Interviewer: The site on RsfS, the ribosomal silencing factor from Bacillota, mixes aromatic and aliphatic side chains with charges of both signs. How does a small binder cover the greasy parts while satisfying the polar ones? We have an 80-residue minibinder to work from.

Target: MKETIDAQVKGILETLYDKKALNILAIPVGDKTVLADWFIVCSGRATPQVKALCDELEDKAAGFGLTLRRREGYAEARWIVLDYGDILVHIFHPEERQYYNMEHLWDTDNGTIRYSEQRDAELR

Starting binder: MSPREIIRRMLERKRKMGLTLSPWSLLMEFPEDIDELAEMVRRGEVSEEELRRAVREEFREFGYSDTAADWFLELVRSRR

Computed backbone of the complex, before any changes:
């Protein structure tokens, strides 16, 4: 059973949050690039957590109806990219995220889900 | 400069920097080189197949996979 893309994005966000990813964003990019409809961006605290986030998401992805097309950066675990077709997931080490600031190219005020902030606000 | 020379220069500079080795980091580090490659294809100076062959060959010489090379090609094409 294949879920909608909104449900797929939500599942990815929940997986990353529950696994303690930092600074989780979902950026709607379909109107800006042909590469995907969504970029999901997060950080781990250190390279072991970056790998653990990737592993957990790969374990859960079939449950969301997602098939991994490509993965890059796993061995170094400083910037991993997971290609699920219409959704690209970017998992950063914090140093690499700060250095590249790649989400700046696509993050506008329209439609970006700032998931860590949303979930953290629910706990207050 | 030929496509291979542009790609080789880019990868040599990336290797000297010692940062993450991925096609996505190349987009962030060398946008002008990627734009030049895209422009060469748009103008018909280099065919898509010629570019694909050059990228795969140079990436392989620097230890990148064909998957990374193909992803880089998609990033170049996205620069329309």
């Amino acid at each position: 059973m294949k879920e909608t893309i909104d449900a797929q994005v939500k599942g990815i966000l929940e997986t990353l949050y529950d696994k303690k990813a930092l600074n989780i964003l979902a950026i709607p990019v379909g109107d800006k690039t042909v590469l995907a409809d969504w970029f999901i961006v997060c950080s781990g605290r250190a390279t072991p957590q970056v790998k653990a986030l990737c592993d957990e998401l790969e374990d859960k992805a079939a449950g969301f109806g997602l098939t991994l097309r490509r993965r890059e950066g796993y061995a170094e675990a400083r910037w991993i990219v997971l290609d699920y077709g219409d959704i690209l997931v970017h998992i950063f080490h914090p140093e690499e995220r700060q250095y590249y600031n790649m989400e700046h190219l696509w993050d506008t005020d329209n439609g970006t889900i700032r998931y860590s902030e949303q979930r953290d606000a629910e706990l207050r | 400069m030929s496509p291979r020379e542009i790609i080789r220069r880019m990868l040599e500079r990336k290797r000297k920097m010692g940062l993450t080795l991925s096609p996505w980091s190349l987009l962030m580090e060398f946008p002008e080189d990627i734009d030049e490659l895209a422009e060469m294809v748009r103008r018909g100076e280099v065919s898509e197949e010629e570019l694909r062959r050059a990228v795969r060959e140079e990436f392989r010489e620097f230890g990148y996979s064909d998957t990374a090379a193909d992803w880089f090609l998609e990033l170049v094409r996205s620069r329309r």

Designer: It begins with Trp24 and Met28, in its second helix, against a hydrophobic patch around the target's Trp79, and Trp71, in its fifth helix, across the strand bearing the target's Arg70 and Glu72. Every structure and binding verdict here comes from computation, not experiment. Each step alters the binder and is compared with the incumbent, the best design so far.

Interviewer: What does p.Leu19Arg do? This loop leucine rests against the target's Tyr99.

Designer: Predicted affinity rises, and the variant becomes the incumbent. Arginine keeps Tyr99 and adds a salt bridge to the target's Glu96, which probably outweighs sitting near the target's positive Arg78. Elsewhere, binder Ser65 gains a hydrogen bond to target Glu72.

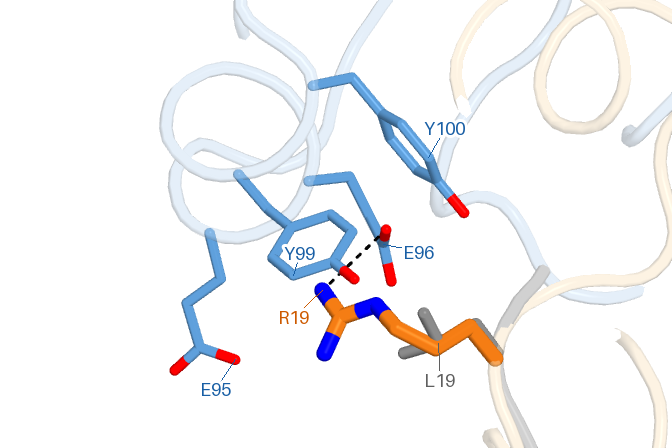
Binder p.Leu19Arg near target Glu96 and Tyr99, with the old side chain gray, the new one orange and target residues blue. Here and below, any dashes link polar atoms that lie close in one sampled model; the description keeps to bonds found in a majority of the models.

Interviewer: Next, p.Arg19Lys replaces that arginine, while p.Ser25Ala changes a second-helix serine touching the target's Trp79 and Tyr100.

Designer: The pair is predicted to be beneficial, and both carry forward. Lys19 keeps Tyr99, shedding both the salt bridge and the like-charge encounter. Ala25 touches the same rings as serine did. Less repulsion or a less polar, helix-friendly residue could explain it, but their contributions cannot be separated.

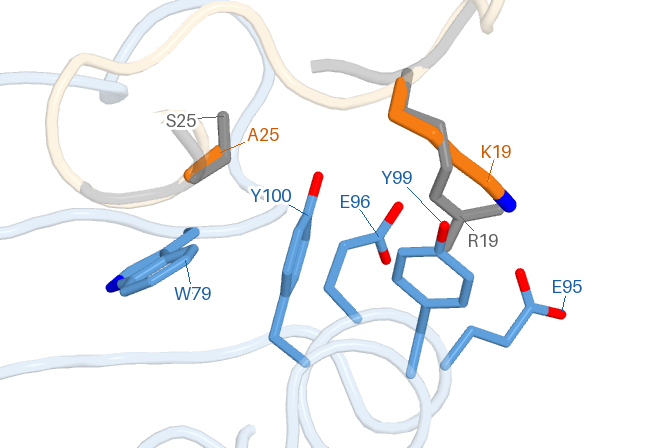
Binder p.Arg19Lys and p.Ser25Ala with target Trp79, Glu96, Tyr99 and Tyr100.

Interviewer: What about p.Ser65Lys with p.Trp71Tyr? The loop serine bonds to target Glu72, and the tryptophan covers target Arg70, Glu72, Val81 and Asp83.

Designer: A large predicted loss, so the incumbent stays. Lys65 finds no lasting partner, and Tyr71 reaches only Arg70 and Glu72. Either the missing bond or the smaller ring could be responsible.

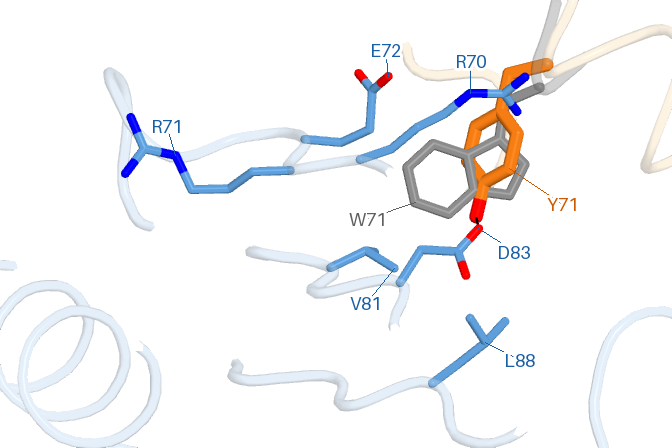
Binder p.Trp71Tyr with target Arg70, Glu72, Val81 and Asp83.

Interviewer: Take p.Trp24Phe with p.Trp71Phe. Trp24 nestles among the target's Leu35, Phe39, Trp79, Val81, Leu88 and His90, while Trp71 lies on the same strands as before.

Designer: Predicted affinity falls sharply. Phe24 loses Val81, and Phe71 loses the target's Glu72 and Asp83. Phenylalanine seems to cover too little, though the blame cannot be divided between positions.

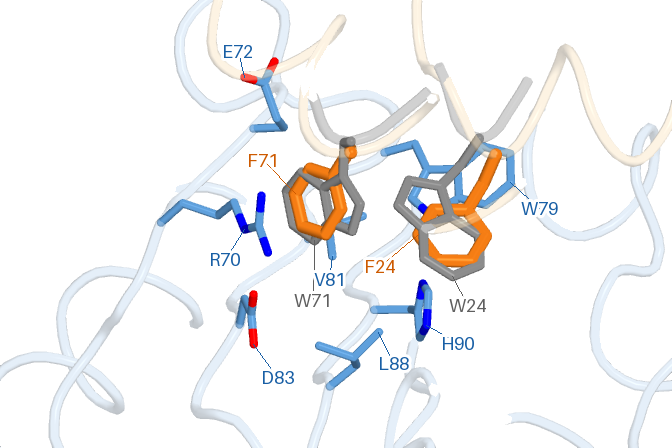
Binder p.Trp24Phe and p.Trp71Phe with target Arg70, Trp79, Val81 and His90.

Interviewer: And p.Ser22Gln, at a loop serine with no stable target contact?

Designer: That is expected to enhance affinity, and it joins the incumbent. Glutamine hydrogen-bonds to the backbone of target Glu72 and Trp79 and leans against Trp79. Its longer reach probably lets the amide satisfy backbone groups that serine cannot. Binder Thr20 also picks up target Glu76 and Tyr100.

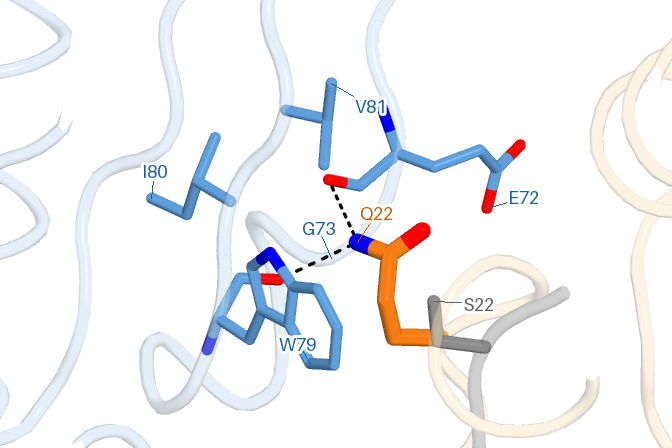
Binder p.Ser22Gln with target Glu72, Gly73 and Trp79.

Interviewer: How does p.Trp24Met fare, replacing the tryptophan in that hydrophobic pocket?

Designer: It is predicted to be strongly deleterious. Methionine retains only the target's Trp79, and binder residues 65, 67 and 68 lose their hold on target Glu72. A slim, flexible chain apparently cannot stand in for a broad, rigid ring.

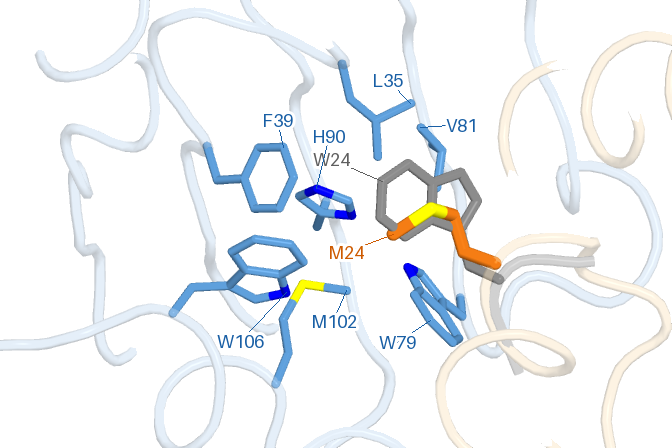
Binder p.Trp24Met with target Leu35, Phe39, Trp79, Val81 and His90.

Interviewer: Then p.Gln22Met with p.Pro23Val? Gln22 makes those backbone bonds, and Pro23, in the second helix, touches target Glu72.

Designer: Expect a much lower affinity. Met22 makes no persistent contact, and Val23 only grazes Glu72. Methionine lacks the hydrogen-bonding amide, and removing proline may loosen the start of the helix; either could matter.

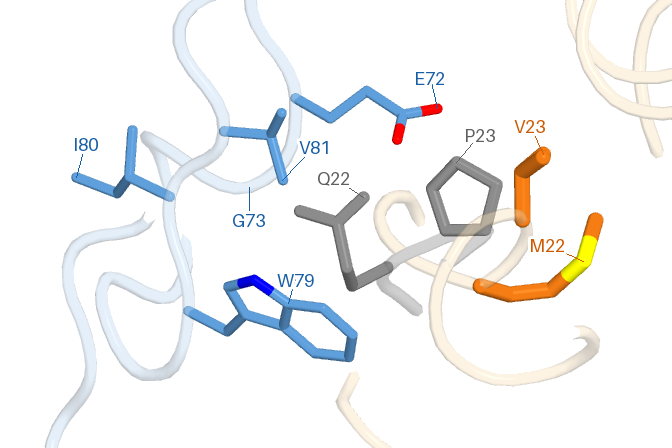
Binder p.Gln22Met and p.Pro23Val with target Glu72 and Trp79.

Interviewer: What happens with p.Leu27Ile? This second-helix leucine has no regular partner on the target.

Designer: Predicted affinity drops steeply. Isoleucine has no partner either, so direct contacts don't explain it. Binder Thr67 and Ala68 lose interactions with target Glu72, hinting that leucine's shape helps position the binder's helices.

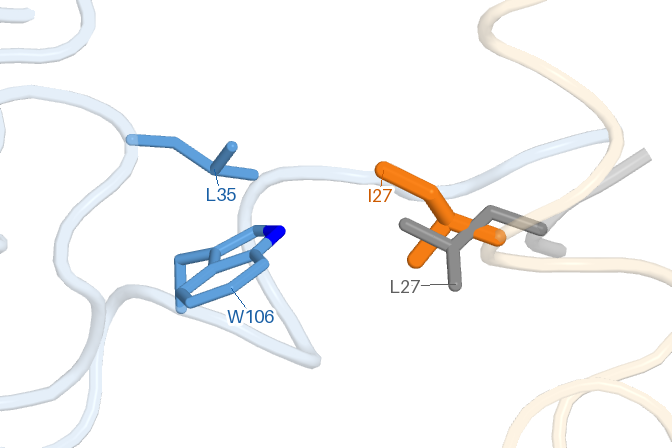
Binder p.Leu27Ile with target Leu35 and Trp106.

Interviewer: And p.Arg80Lys, at the binder's C-terminus, where arginine holds nothing on the target?

Designer: It is predicted to be neutral and is not adopted. Lysine is equally unengaged and preserves the charge, which probably explains the indifference.

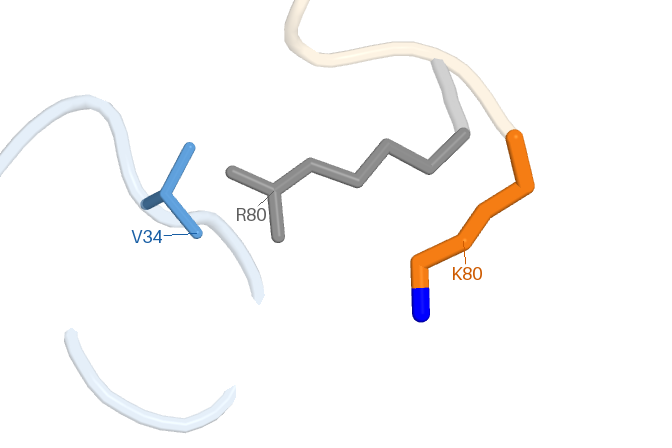
Binder p.Arg80Lys with target Val34.

Interviewer: Back at Leu27, with its lack of target contacts, what does p.Leu27Met give?

Designer: A large predicted loss. Methionine does reach the target's Leu105 and Trp106, but binder Lys14 loses its hydrogen bond to target Tyr100, and Thr67 and Ala68 slip from target Glu72. New contacts may be poor payment for disturbing the binder's own packing.

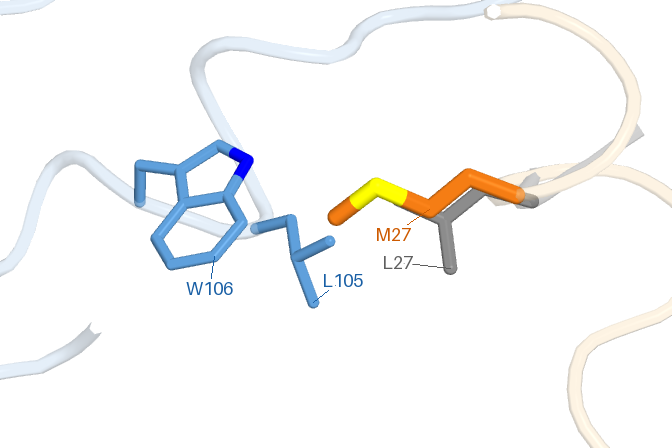
Binder p.Leu27Met with target Leu105 and Trp106.

Interviewer: Consider p.Asp70Glu. This fifth-helix aspartate just brushes the target's Arg70.

Designer: Predicted affinity is essentially unchanged, and the incumbent stands. Glutamate is just as marginal a neighbour to Arg70, so the extra length seems to buy nothing.

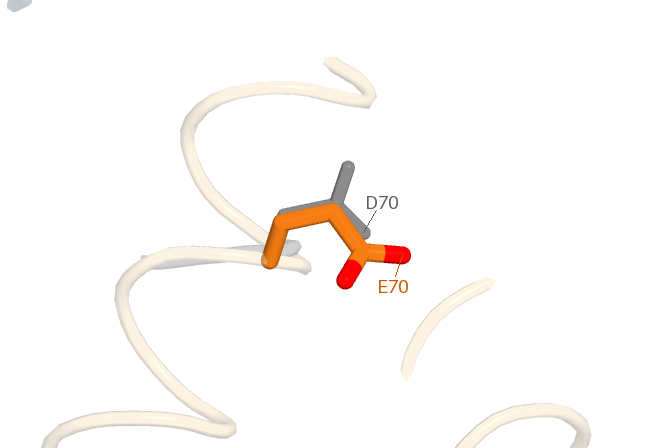
Binder p.Asp70Glu, with no target residue close enough to draw.

Interviewer: What of p.Trp71Tyr alone? The tryptophan now spans target Arg70, Arg71, Glu72, Val81 and Asp83.

Designer: It is predicted to be deleterious. Tyrosine keeps Arg70 and Val81 and hydrogen-bonds to Asp83, but gives up Arg71 and Glu72. Binder Ser65 and Thr67 also leave Glu72. Broad coverage appears to be worth more here than the added bond.

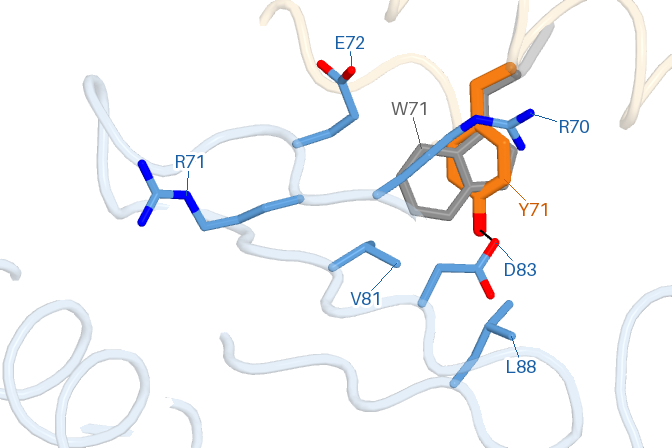
Binder p.Trp71Tyr with target Arg70, Arg71, Glu72, Val81 and Asp83.

Interviewer: And p.Ser65Val, at the serine that hydrogen-bonds to target Glu72?

Designer: That is expected to reduce affinity greatly. Valine cannot make the bond, and binder Thr67 loses target Arg70 and Glu72. Since lysine also found no partner here, a small hydroxyl seems to suit this loop.

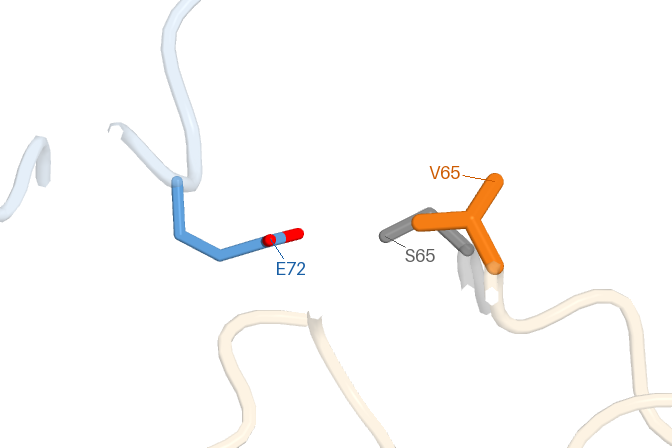
Binder p.Ser65Val with target Glu72.

Interviewer: How about p.Glu74Phe? This fifth-helix glutamate touches target Leu35 and forms a salt bridge with target Arg70.

Designer: The predicted loss is large, and no reliable binding arrangement emerges, so I cannot describe new contacts. Phenylalanine cannot form the salt bridge, which is a plausible but uncertain cause.

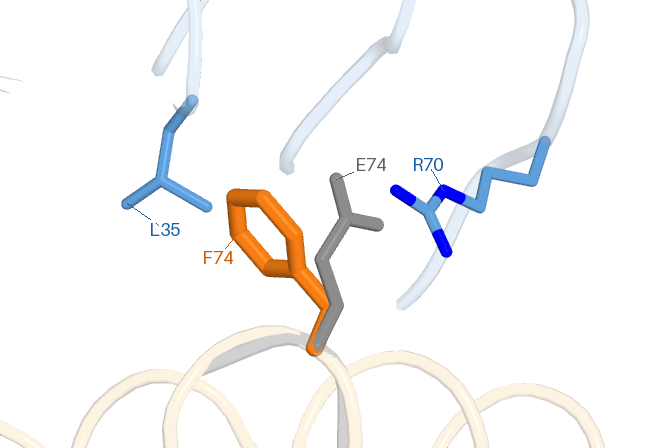
Binder p.Glu74Phe, laid onto the earlier design's pose, with target Leu35 and Arg70.

Interviewer: Now p.Glu29Leu, where a second-helix glutamate lies against target Tyr100 and hydrogen-bonds to it.

Designer: Predicted affinity stays about level, so Glu29 remains. Leucine keeps the contact with Tyr100 without the bond, and binder Lys14, Lys19 and Thr20 each lose an interaction. Nonpolar contact with the ring may compensate.

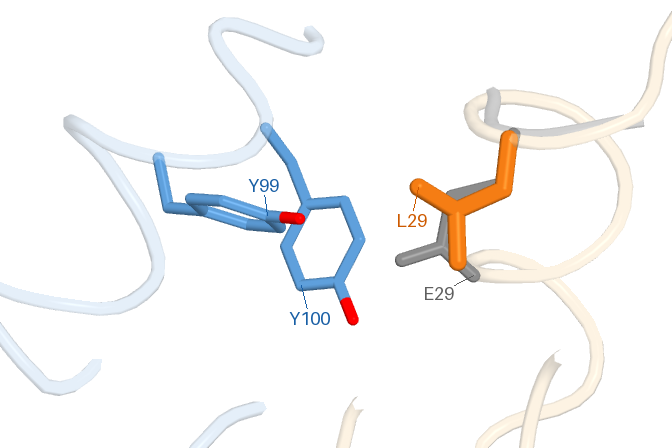
Binder p.Glu29Leu with target Tyr99 and Tyr100.

Interviewer: What follows from p.Lys19Ile with p.Leu27Lys? Lys19 rests on target Tyr99, while Leu27 makes no steady contact.

Designer: Together they are predicted to be highly deleterious. Ile19 leaves Tyr99 and only skims target Glu76, and Lys27 engages nothing. Given the other replacements of Leu27, a charge there is suspect, but this step does not isolate it.

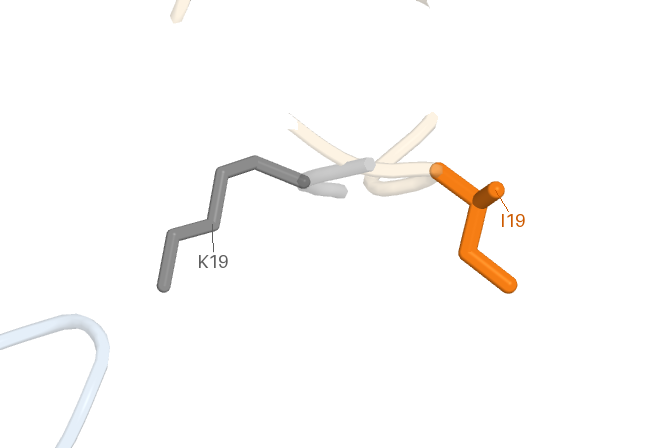
Binder p.Lys19Ile, with the old binder laid onto the new pose and no target residue close enough to draw.

Interviewer: And p.Thr67Tyr with p.Glu74Trp, both in the fifth helix? Thr67 touches target Arg70 and Glu72, and Glu74 has its Leu35 contact and Arg70 salt bridge.

Designer: Predicted affinity falls a long way. Tyr67 contacts Arg70 and bonds to target Asp83, while Trp74 meets target Thr33, Val34, Leu35 and Trp106. Yet the salt bridge disappears, and binder Trp24 loses Leu35. The added bulk probably shifts the binder, though neither substitution can be singled out.

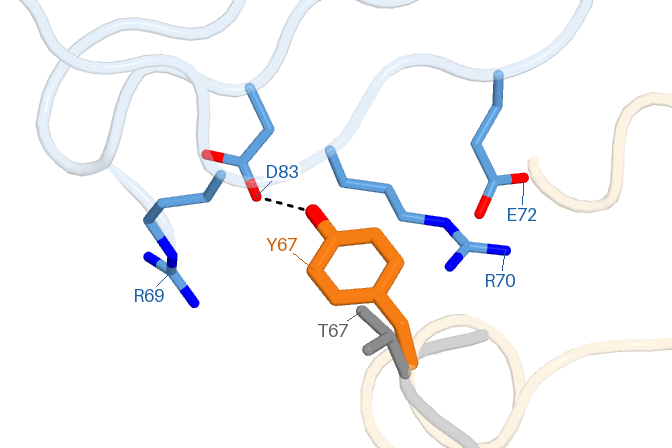
Binder p.Thr67Tyr with target Arg70, Glu72 and Asp83, the old binder laid onto the new pose.

Interviewer: What does p.Thr20Pro do? The loop threonine hydrogen-bonds to target Glu76 and touches target Tyr100.

Designer: It brings a predicted gain and becomes part of the incumbent. Proline instead sits against the target's Arg78 and Glu96, and binder Met28 gains contact with target Trp79, although Lys14 loses its bond to Tyr100. Proline may stiffen the loop in a shape that fits.

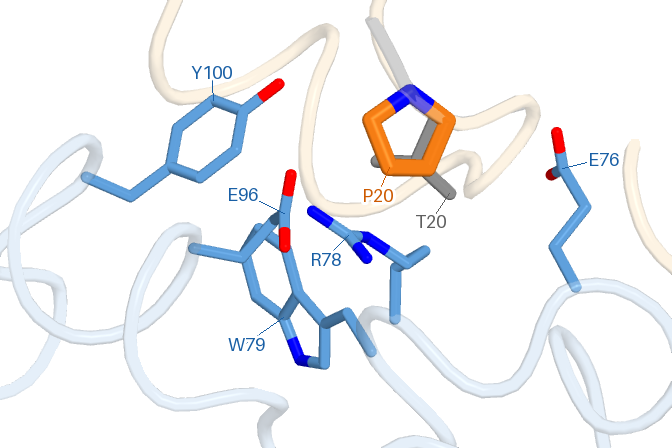
Binder p.Thr20Pro with target Glu76, Arg78, Glu96 and Tyr100.

Interviewer: With Pro20 present, how does p.Trp71Tyr fare? The tryptophan still spans target Arg70 through Glu72, Val81 and Asp83.

Designer: It is expected to reduce affinity sharply. Tyrosine again bonds to Asp83 and abandons Arg71 and Glu72, while binder Ser65, Thr67 and Ala68 lose contacts with Glu72. The larger ring probably helps seat that whole stretch.

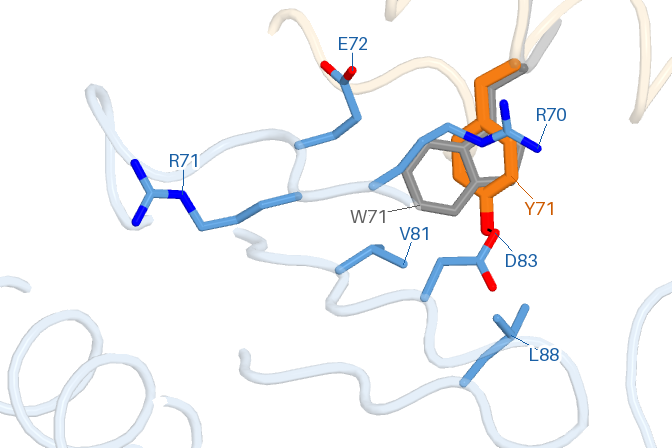
Binder p.Trp71Tyr in the Pro20 design, with target Arg70, Glu72, Val81 and Asp83.

Interviewer: Which design comes out best overall?

Designer: The one carrying p.Leu19Lys, p.Thr20Pro, p.Ser22Gln and p.Ser25Ala. Its predicted affinity is far above that of the start, and its interface is modelled with confidence.

Final binder: MSPREIIRRMLERKRKMGKPLQPWALLMEFPEDIDELAEMVRRGEVSEEELRRAVREEFREFGYSDTAADWFLELVRSRR

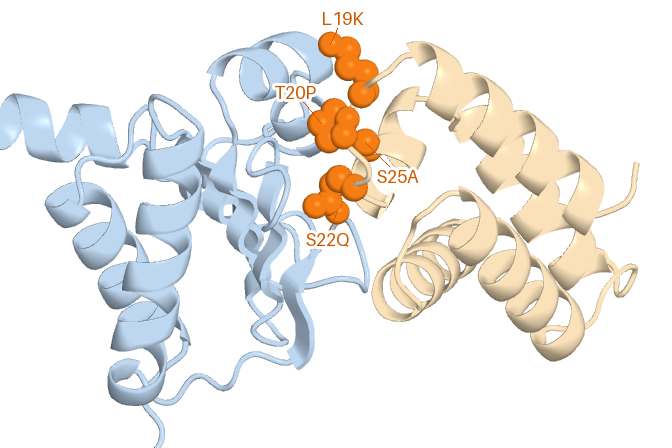
The final complex, with the target pale blue, the binder pale orange and side chains that differ from the start as orange spheres.

Interviewer: So what does this target want from a binder?

Designer: The predictions favor tryptophan at binder position 24, filling the hydrophobic pocket, and at 71, spreading over the target's charged strands. Met28 covers more of the hydrophobic patch. Polar groups work where they have specific partners: Gln22 for the backbone of target Glu72 and Trp79, Ser65 for Glu72, and Glu74 for target Arg70. Proline suits position 20, while Lys19 and Ala25 are supported as a pair. Positions 29, 70 and 80 tolerate the replacements tried.

They argue against shrinking either tryptophan, trading the polar groups at 22, 65 or 74 for hydrophobic ones, or replacing Leu27, which seems to matter without steadily touching the target.